Mutating a minibinder against an Ascaridoidea ubiquitin-like domain

The target was a ubiquitin-like domain-containing protein from Ascaridoidea, possibly one domain of it: MIQTNILSSKNSRGTTLSIDLEPTATVKQLLAELRSEHALKDEDINNAKLIFKGKKLEFDKTLEESGIENCSIITIEQV

The starting minibinder was: SPKKYWKIFVANDKEDDDGKVPVFVAQYNPEDDTLGGMIVKMKVPRSSVKPGSILTDDEFKKLVEENKENAEVVAEDDD

The predicted pose of the binder on its target:
Amino acid sequence: MIQTNILSSKNSRGTTLSIDLEPTATVKQLLAELRSEHALKDEDINNAKLIFKGKKLEFDKTLEESGIENCSIITIEQV
Amino acid sequence: SPKKYWKIFVANDKEDDDGKVPVFVAQYNPEDDTLGGMIVKMKVPRSSVKPGSILTDDEFKKLVEENKENAEVVAEDDD
């Protein structure tokens, strides 16, 4: 299990969104977990890019393939 | 030059033994409600922050100075 910390300016509570996933989980699964949290509106997720270390994450890659480690910080960029 | 702003995200509302909570402070553009690439992690007294609040650059520098022993840059612009 690795913990990801998701920062979004659209999260009105002013908290990080914490999603725990296996390193073999995909970025697509991370987005699915974000939707299930219901902390962001669907419209804020539907065309969002996940950004890690200044680069857009690719949906079909795993967290470990993307270089994501425990306590990594990911931001959401709206399109 | 544009003025710098920062947005505070509280990672955990449970205080440690010193009454501090972990926060991420991300560079913020209020004109389009986006986060920049620079993010600082720190632990701060829970009473000293309001989740989701926006800081000027001077307020950010003061917060970092007051908590400098536990402040860490955890993301930067690569571009």

All structures and changes in binding were computed, and none was checked by measurement.

The first mutant was F9L+L35Q+G52A. In the starting design, the initial baseline, binder Phe9 packed against target Leu7, Ser8 and Thr15, Leu35 against target Leu7, Ser8 and Ser9, and Gly52 grazed target Gly14. As modeled, the mutations appeared to impair binding severely. No reliable pose emerged, perhaps because both hydrophobic residues covering target Leu7 and Ser8 in this set had changed together.

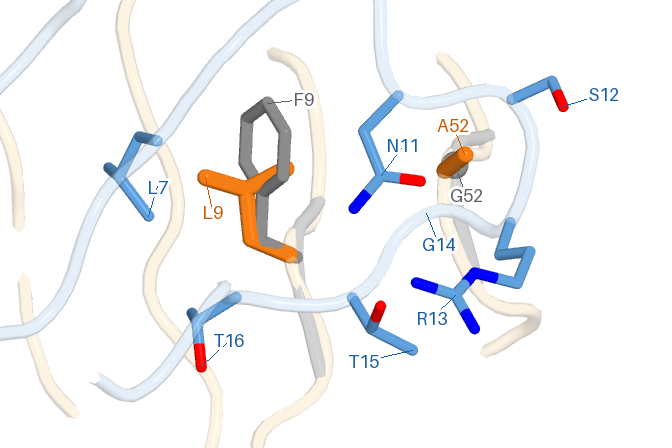
F9L and G52A laid onto the baseline pose near target Leu7, Gly14 and Thr15, with old side chains gray, new ones orange and target residues blue. Here and below, any dashes link polar atoms that lie close in one sampled model; some don't hold up in repeat predictions, and the text doesn't count them.

In F24Y+D33A+G52K, the original Phe24 lay against target Leu7, Thr16 and Ile73, Asp33 had a backbone hydrogen bond to target Ser9 and a salt bridge to target Lys10, and Gly52 brushed target Gly14. This mutant's predicted affinity probably sank below the baseline. Tyr24 kept the packing, but Lys52 found no steady partner and uncharged Ala33 lost the salt bridge, a plausible cost.

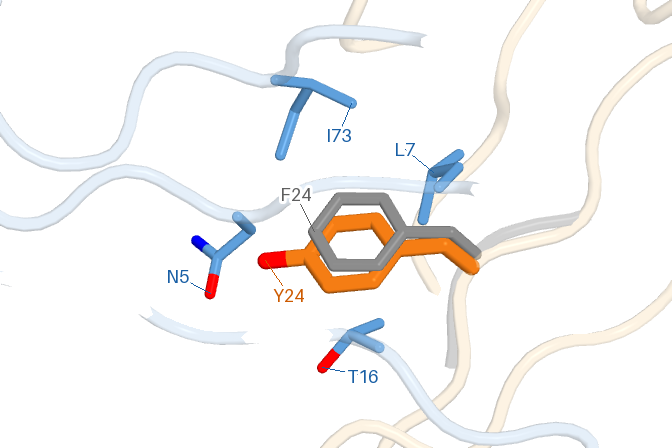
F24Y beside target Leu7, Thr16 and Ile73.

V74A+A75Y altered the binder's last strand, where Val74 packed on target Ile73 and Ala75 had no stable contact. The prediction was favorable, and this mutant became the baseline. Ala74 largely withdrew from Ile73, which binder Ile39 now met. Tyr75 packed on target Lys53 and hydrogen-bonded to the backbone of target Gly54. Its long ring and polar tip probably reached a loop beyond the range of alanine.

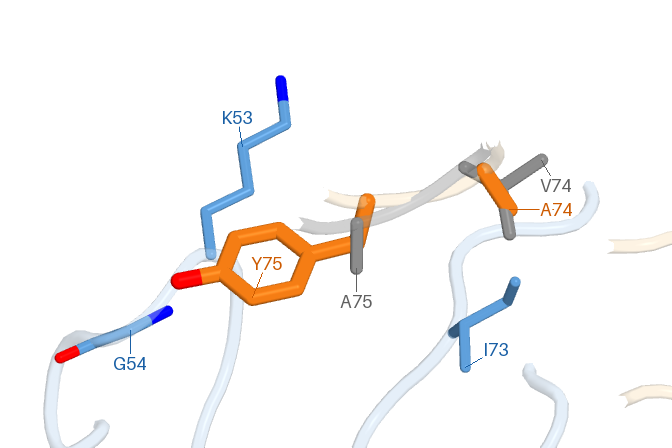
A75Y and V74A with target Lys53, Gly54 and Ile73.

Next came K7L+E15P+F24I. Binder Lys7 only skimmed target Ser9, Glu15 had no steady contact, and Phe24 touched target Asn5, Leu7, Thr16 and Ile73. Given these mutations, predicted binding rose, and all three were carried forward. Binder Leu7 packed on Ser9, while Ile24 kept all its predecessor's partners except Asn5, suggesting that this site needed no aromatic ring. Pro15 made no contact but may have stiffened its loop. Individual contributions could not be separated.

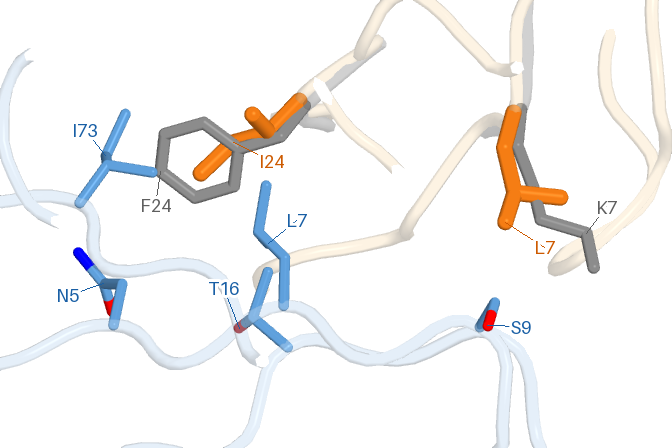
F24I and K7L with target Leu7, Ser9, Thr16 and Ile73.

V10E+L35E+A74V replaced Val10, whose backbone hydrogen-bonded to those of target Gly14 and Thr16; Leu35, now against target Leu7, Ser8 and Thr75; and Ala74, at the fringe of target Ile73. With these mutations, the binder was expected to bind far worse. Glu10 lost the Thr16 bond, and Val74 regained Ile73. Glu35 hydrogen-bonded to target Ser9 but left Leu7 and Thr75, so polar bonds seemed a poor substitute for hydrophobic packing there.

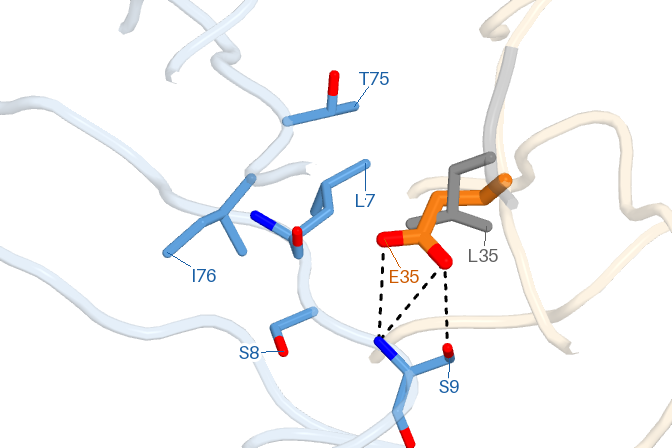
L35E near target Leu7, Ser8, Ser9 and Thr75.

F9K+Y75L removed two aromatic residues, Phe9 from target Leu7, Ser8 and Thr15, and Tyr75 from target Lys53 and Gly54. The modeled pair appeared to weaken binding greatly. Lys9 hydrogen-bonded to target Asn11 and the backbones of Ser8 and Arg13, but these bonds may not have repaid the cost of taking a charge out of water. Leu75, shorter and without a hydroxyl, lost hold of the target.

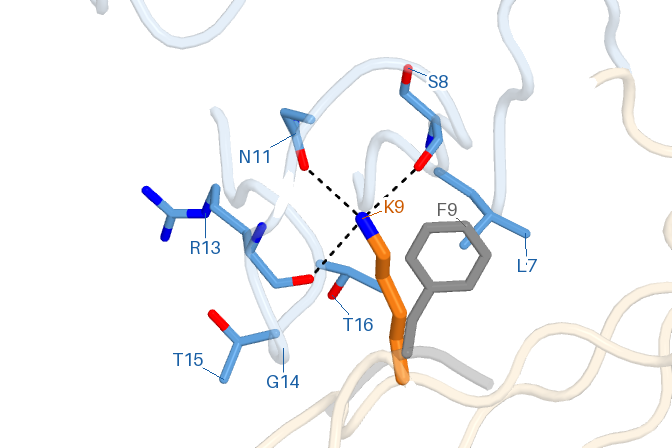
F9K among target Leu7, Ser8, Asn11 and Arg13.

I24V+P51V changed Ile24, which rested on target Leu7, Thr16 and Ile73, and Pro51, which rested on target Gly14. The mutant's computed affinity probably fell below the baseline. Both valines kept the same partners, so the contacts did not explain the decline. Looser filling at position 24 or a more flexible loop at 51 was possible.

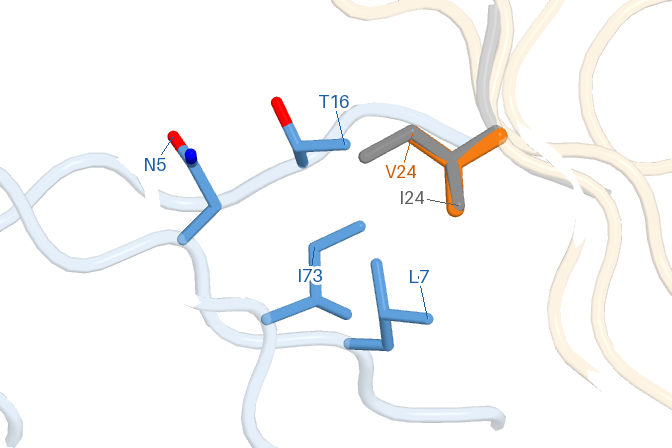
I24V facing target Leu7, Thr16 and Ile73.

F9L+A11G+G52V combined replacement of Phe9, on target Leu7, Ser8 and Thr15, with changes to Ala11 and Gly52, which lightly touched target Thr16 and Gly14, respectively. The prediction was strongly unfavorable. The mutant had no dependable pose. Besides the loss of the ring, exchanging residues to and from glycine could have disturbed the binder's backbone.

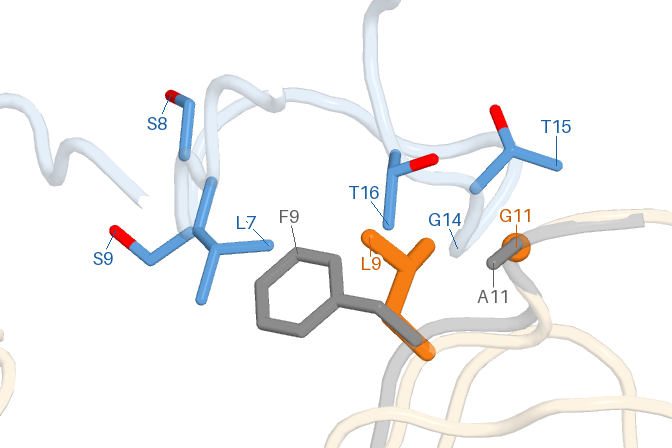
F9L and A11G laid onto the baseline pose near target Leu7, Thr15 and Thr16.

F9L+V10L+Y28R again replaced Phe9, together with Val10, paired with target Gly14 and Thr16, and Tyr28, which grazed target Ser9. Predicted binding dropped with this combination. Leu9 packed on target Leu7, Gly14, Thr15 and Thr16 but not Ser8, Leu10 kept both backbone bonds, and Arg28 made no steady contact. Binder Asp33 and Tyr75 lost their polar bonds, suggesting that leucine at 9 could support a pose, though a less well seated one.

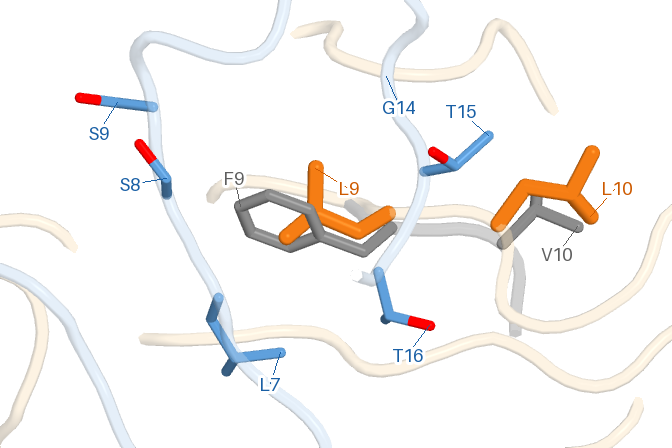
F9L and V10L with target Leu7, Gly14, Thr15 and Thr16.

F9H+A26N placed polar residues at Phe9 and Ala26, which contacted target Leu7 firmly and faintly, respectively. So altered, the binder was predicted to bind much worse. His9 retained target Leu7 and Thr15 but lost Ser8, Asn26 pressed on Leu7, and binder Tyr75 lost its hydrogen bond. Surrounding the target's leucine with polar groups was probably costly.

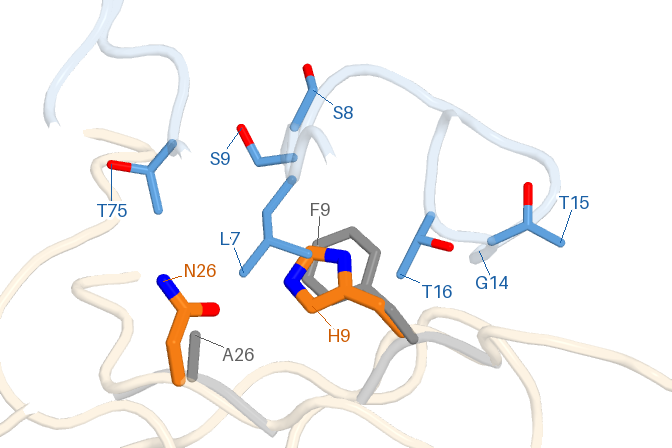
F9H and A26N around target Leu7, Ser8 and Thr15.

I8T+F9M+L35N changed Ile8, in slight contact with target Gly14, and Phe9 and Leu35, which shared target Leu7 and Ser8. In the model, binding appeared badly impaired. Thr8 still only brushed Gly14, Met9 packed on Leu7 and Gly14, and Asn35 kept only target Thr75. Thinner hydrophobic cover over Leu7 was a likely cause.

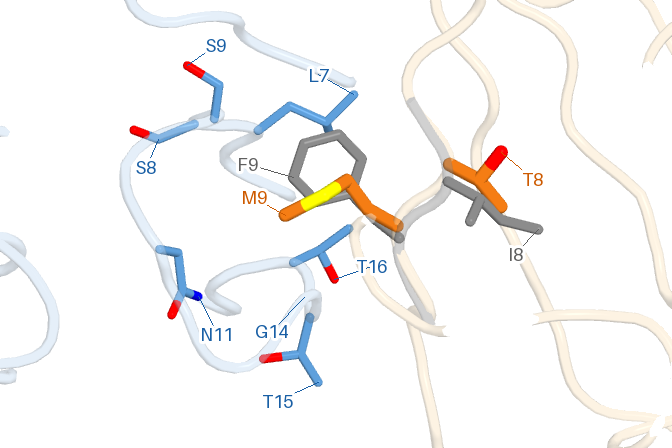
F9M and I8T near target Leu7, Ser8 and Gly14.

V10Q+A74W replaced Val10, backbone-bonded to target Gly14 and Thr16, and Ala74, scarcely in reach of target Ile73. The mutant's predicted affinity probably lay far below the baseline. Trp74 packed on Ile73, but Gln10 lost the Thr16 bond, as Glu10 had. Since Leu10 had kept it, a nonpolar side chain may help hold this backbone pairing in place.

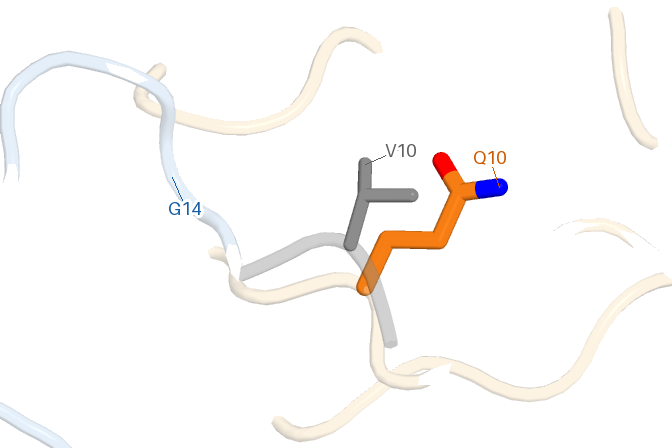
V10Q beside target Gly14.

F9L+A11F shrank Phe9, which lay on target Leu7, Ser8 and Thr15, and enlarged Ala11, at the edge of target Thr16. The computed effect was highly unfavorable. No trustworthy pose was obtained, so the cause was uncertain, but a ring at 11 evidently did not make up for the one removed at 9.

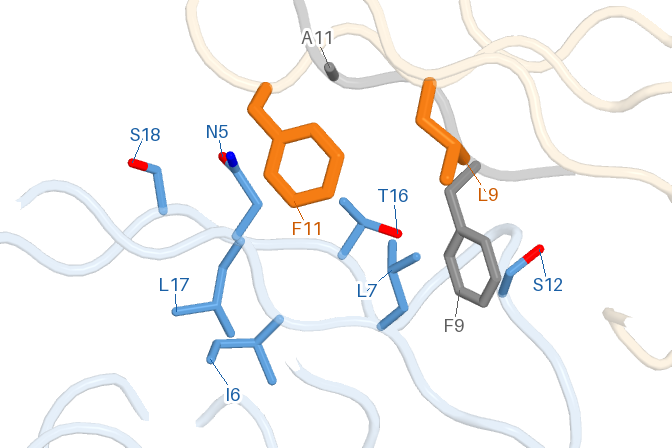
F9L and A11F laid onto the baseline pose near target Leu7, Thr16 and Leu17.

F9Y+A11T added hydroxyl groups at the same positions, where Phe9 met target Leu7, Ser8 and Thr15 and Ala11 grazed target Thr16. With these mutations, modeled binding declined. Tyr9 kept its packing, extended to target Gly14 and Thr16, and hydrogen-bonded to the backbones of target Ser8 and Ser9. Thr11 packed on Thr16, which binder Ile24 lost. The added contacts did not account for the result, although burying the hydroxyls may have carried a cost.

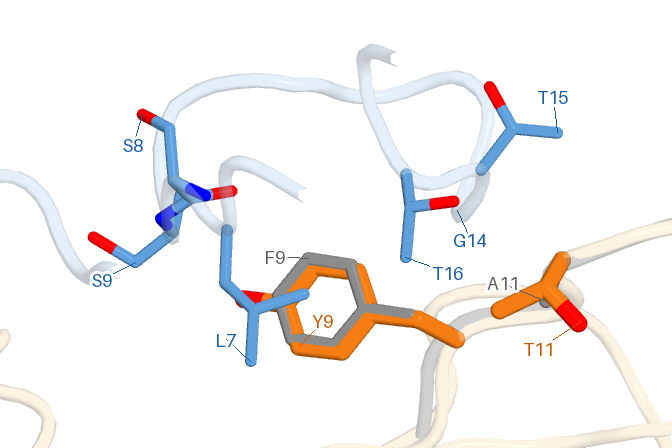
F9Y and A11T with target Ser8, Ser9 and Thr16.

Y5R+M38L changed two strand residues, Tyr5 and Met38, neither in steady contact with the target. Given this pair, the binder was expected to bind better, and the mutant became the baseline. Neither new residue made a stable contact, so any benefit was presumably indirect, through the binder's fold or charge.

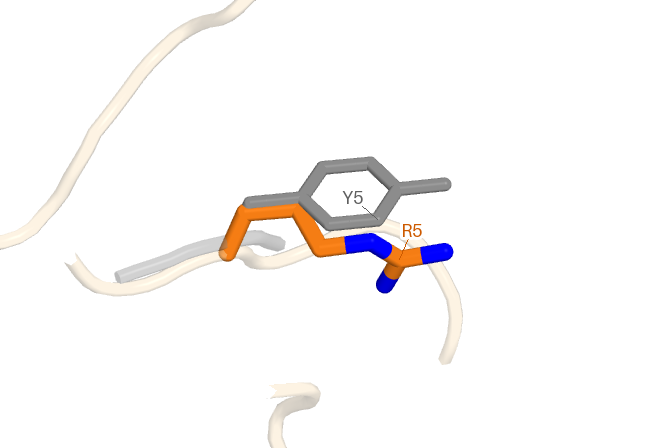
Y5R, with no target residue close enough to be drawn.

F9M+D33N+P51A replaced Phe9, on target Leu7, Ser8 and Thr15; Asp33, bonded to target Ser9 and Lys10; and Pro51, on target Gly14. The modeled mutations appeared to reduce binding sharply. Ala51 kept Gly14, but Met9 touched only Gly14 and Thr15, and neutral Asn33 had just a backbone bond to Ser9. Losing both Leu7 packing and the salt bridge probably contributed.

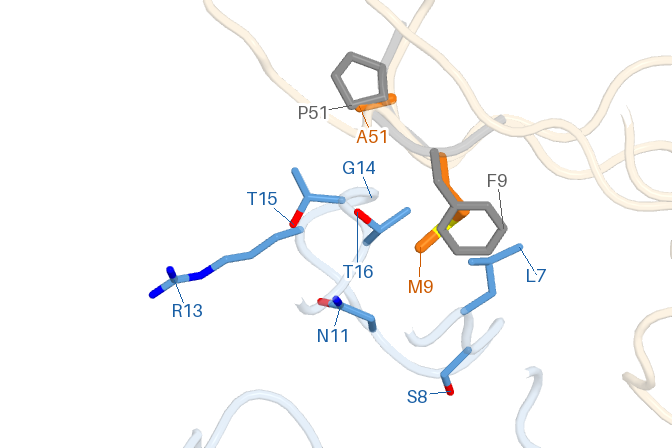
F9M and P51A near target Leu7, Gly14 and Thr15.

The best design, predicted with a confident interface to bind far better than the start, carried Y5R+K7L+E15P+F24I+M38L+V74A+A75Y: SPKKRWLIFVANDKPDDDGKVPVIVAQYNPEDDTLGGLIVKMKVPRSSVKPGSILTDDEFKKLVEENKENAEVAYEDDD

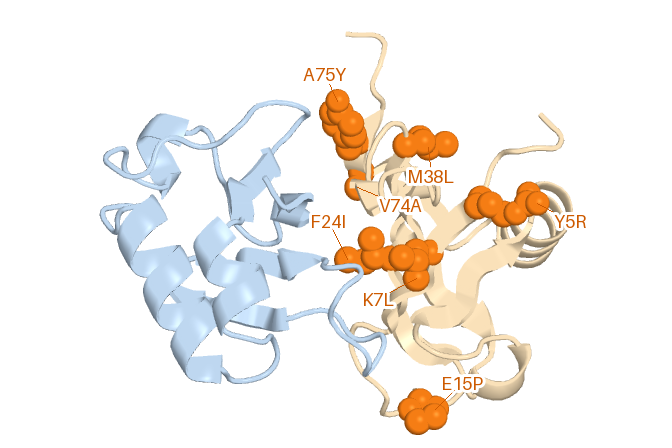
The final complex, with the target pale blue, the binder pale orange and side chains that differ from the start as orange spheres.

The predictions favored hydrophobic cover over target Leu7, supplied by phenylalanine at binder position 9, isoleucine at 24 and leucine at 35, with Ile24, Ile39 and Lys41 meeting target Ile73. They also favored valine at 10 for backbone pairing with target Gly14 and Thr16, aspartate at 33 opposite target Lys10, and tyrosine at 75 reaching target Lys53 and Gly54. Binder Leu7 and Pro51 added packing on target Ser9 and Gly14. The changes to avoid were replacement of Phe9, polar residues at 10 or 35, and removal of the charge at 33, even when new hydrogen bonds formed elsewhere. Because every mutant combined several mutations, these preferences remained inferences from recurring patterns.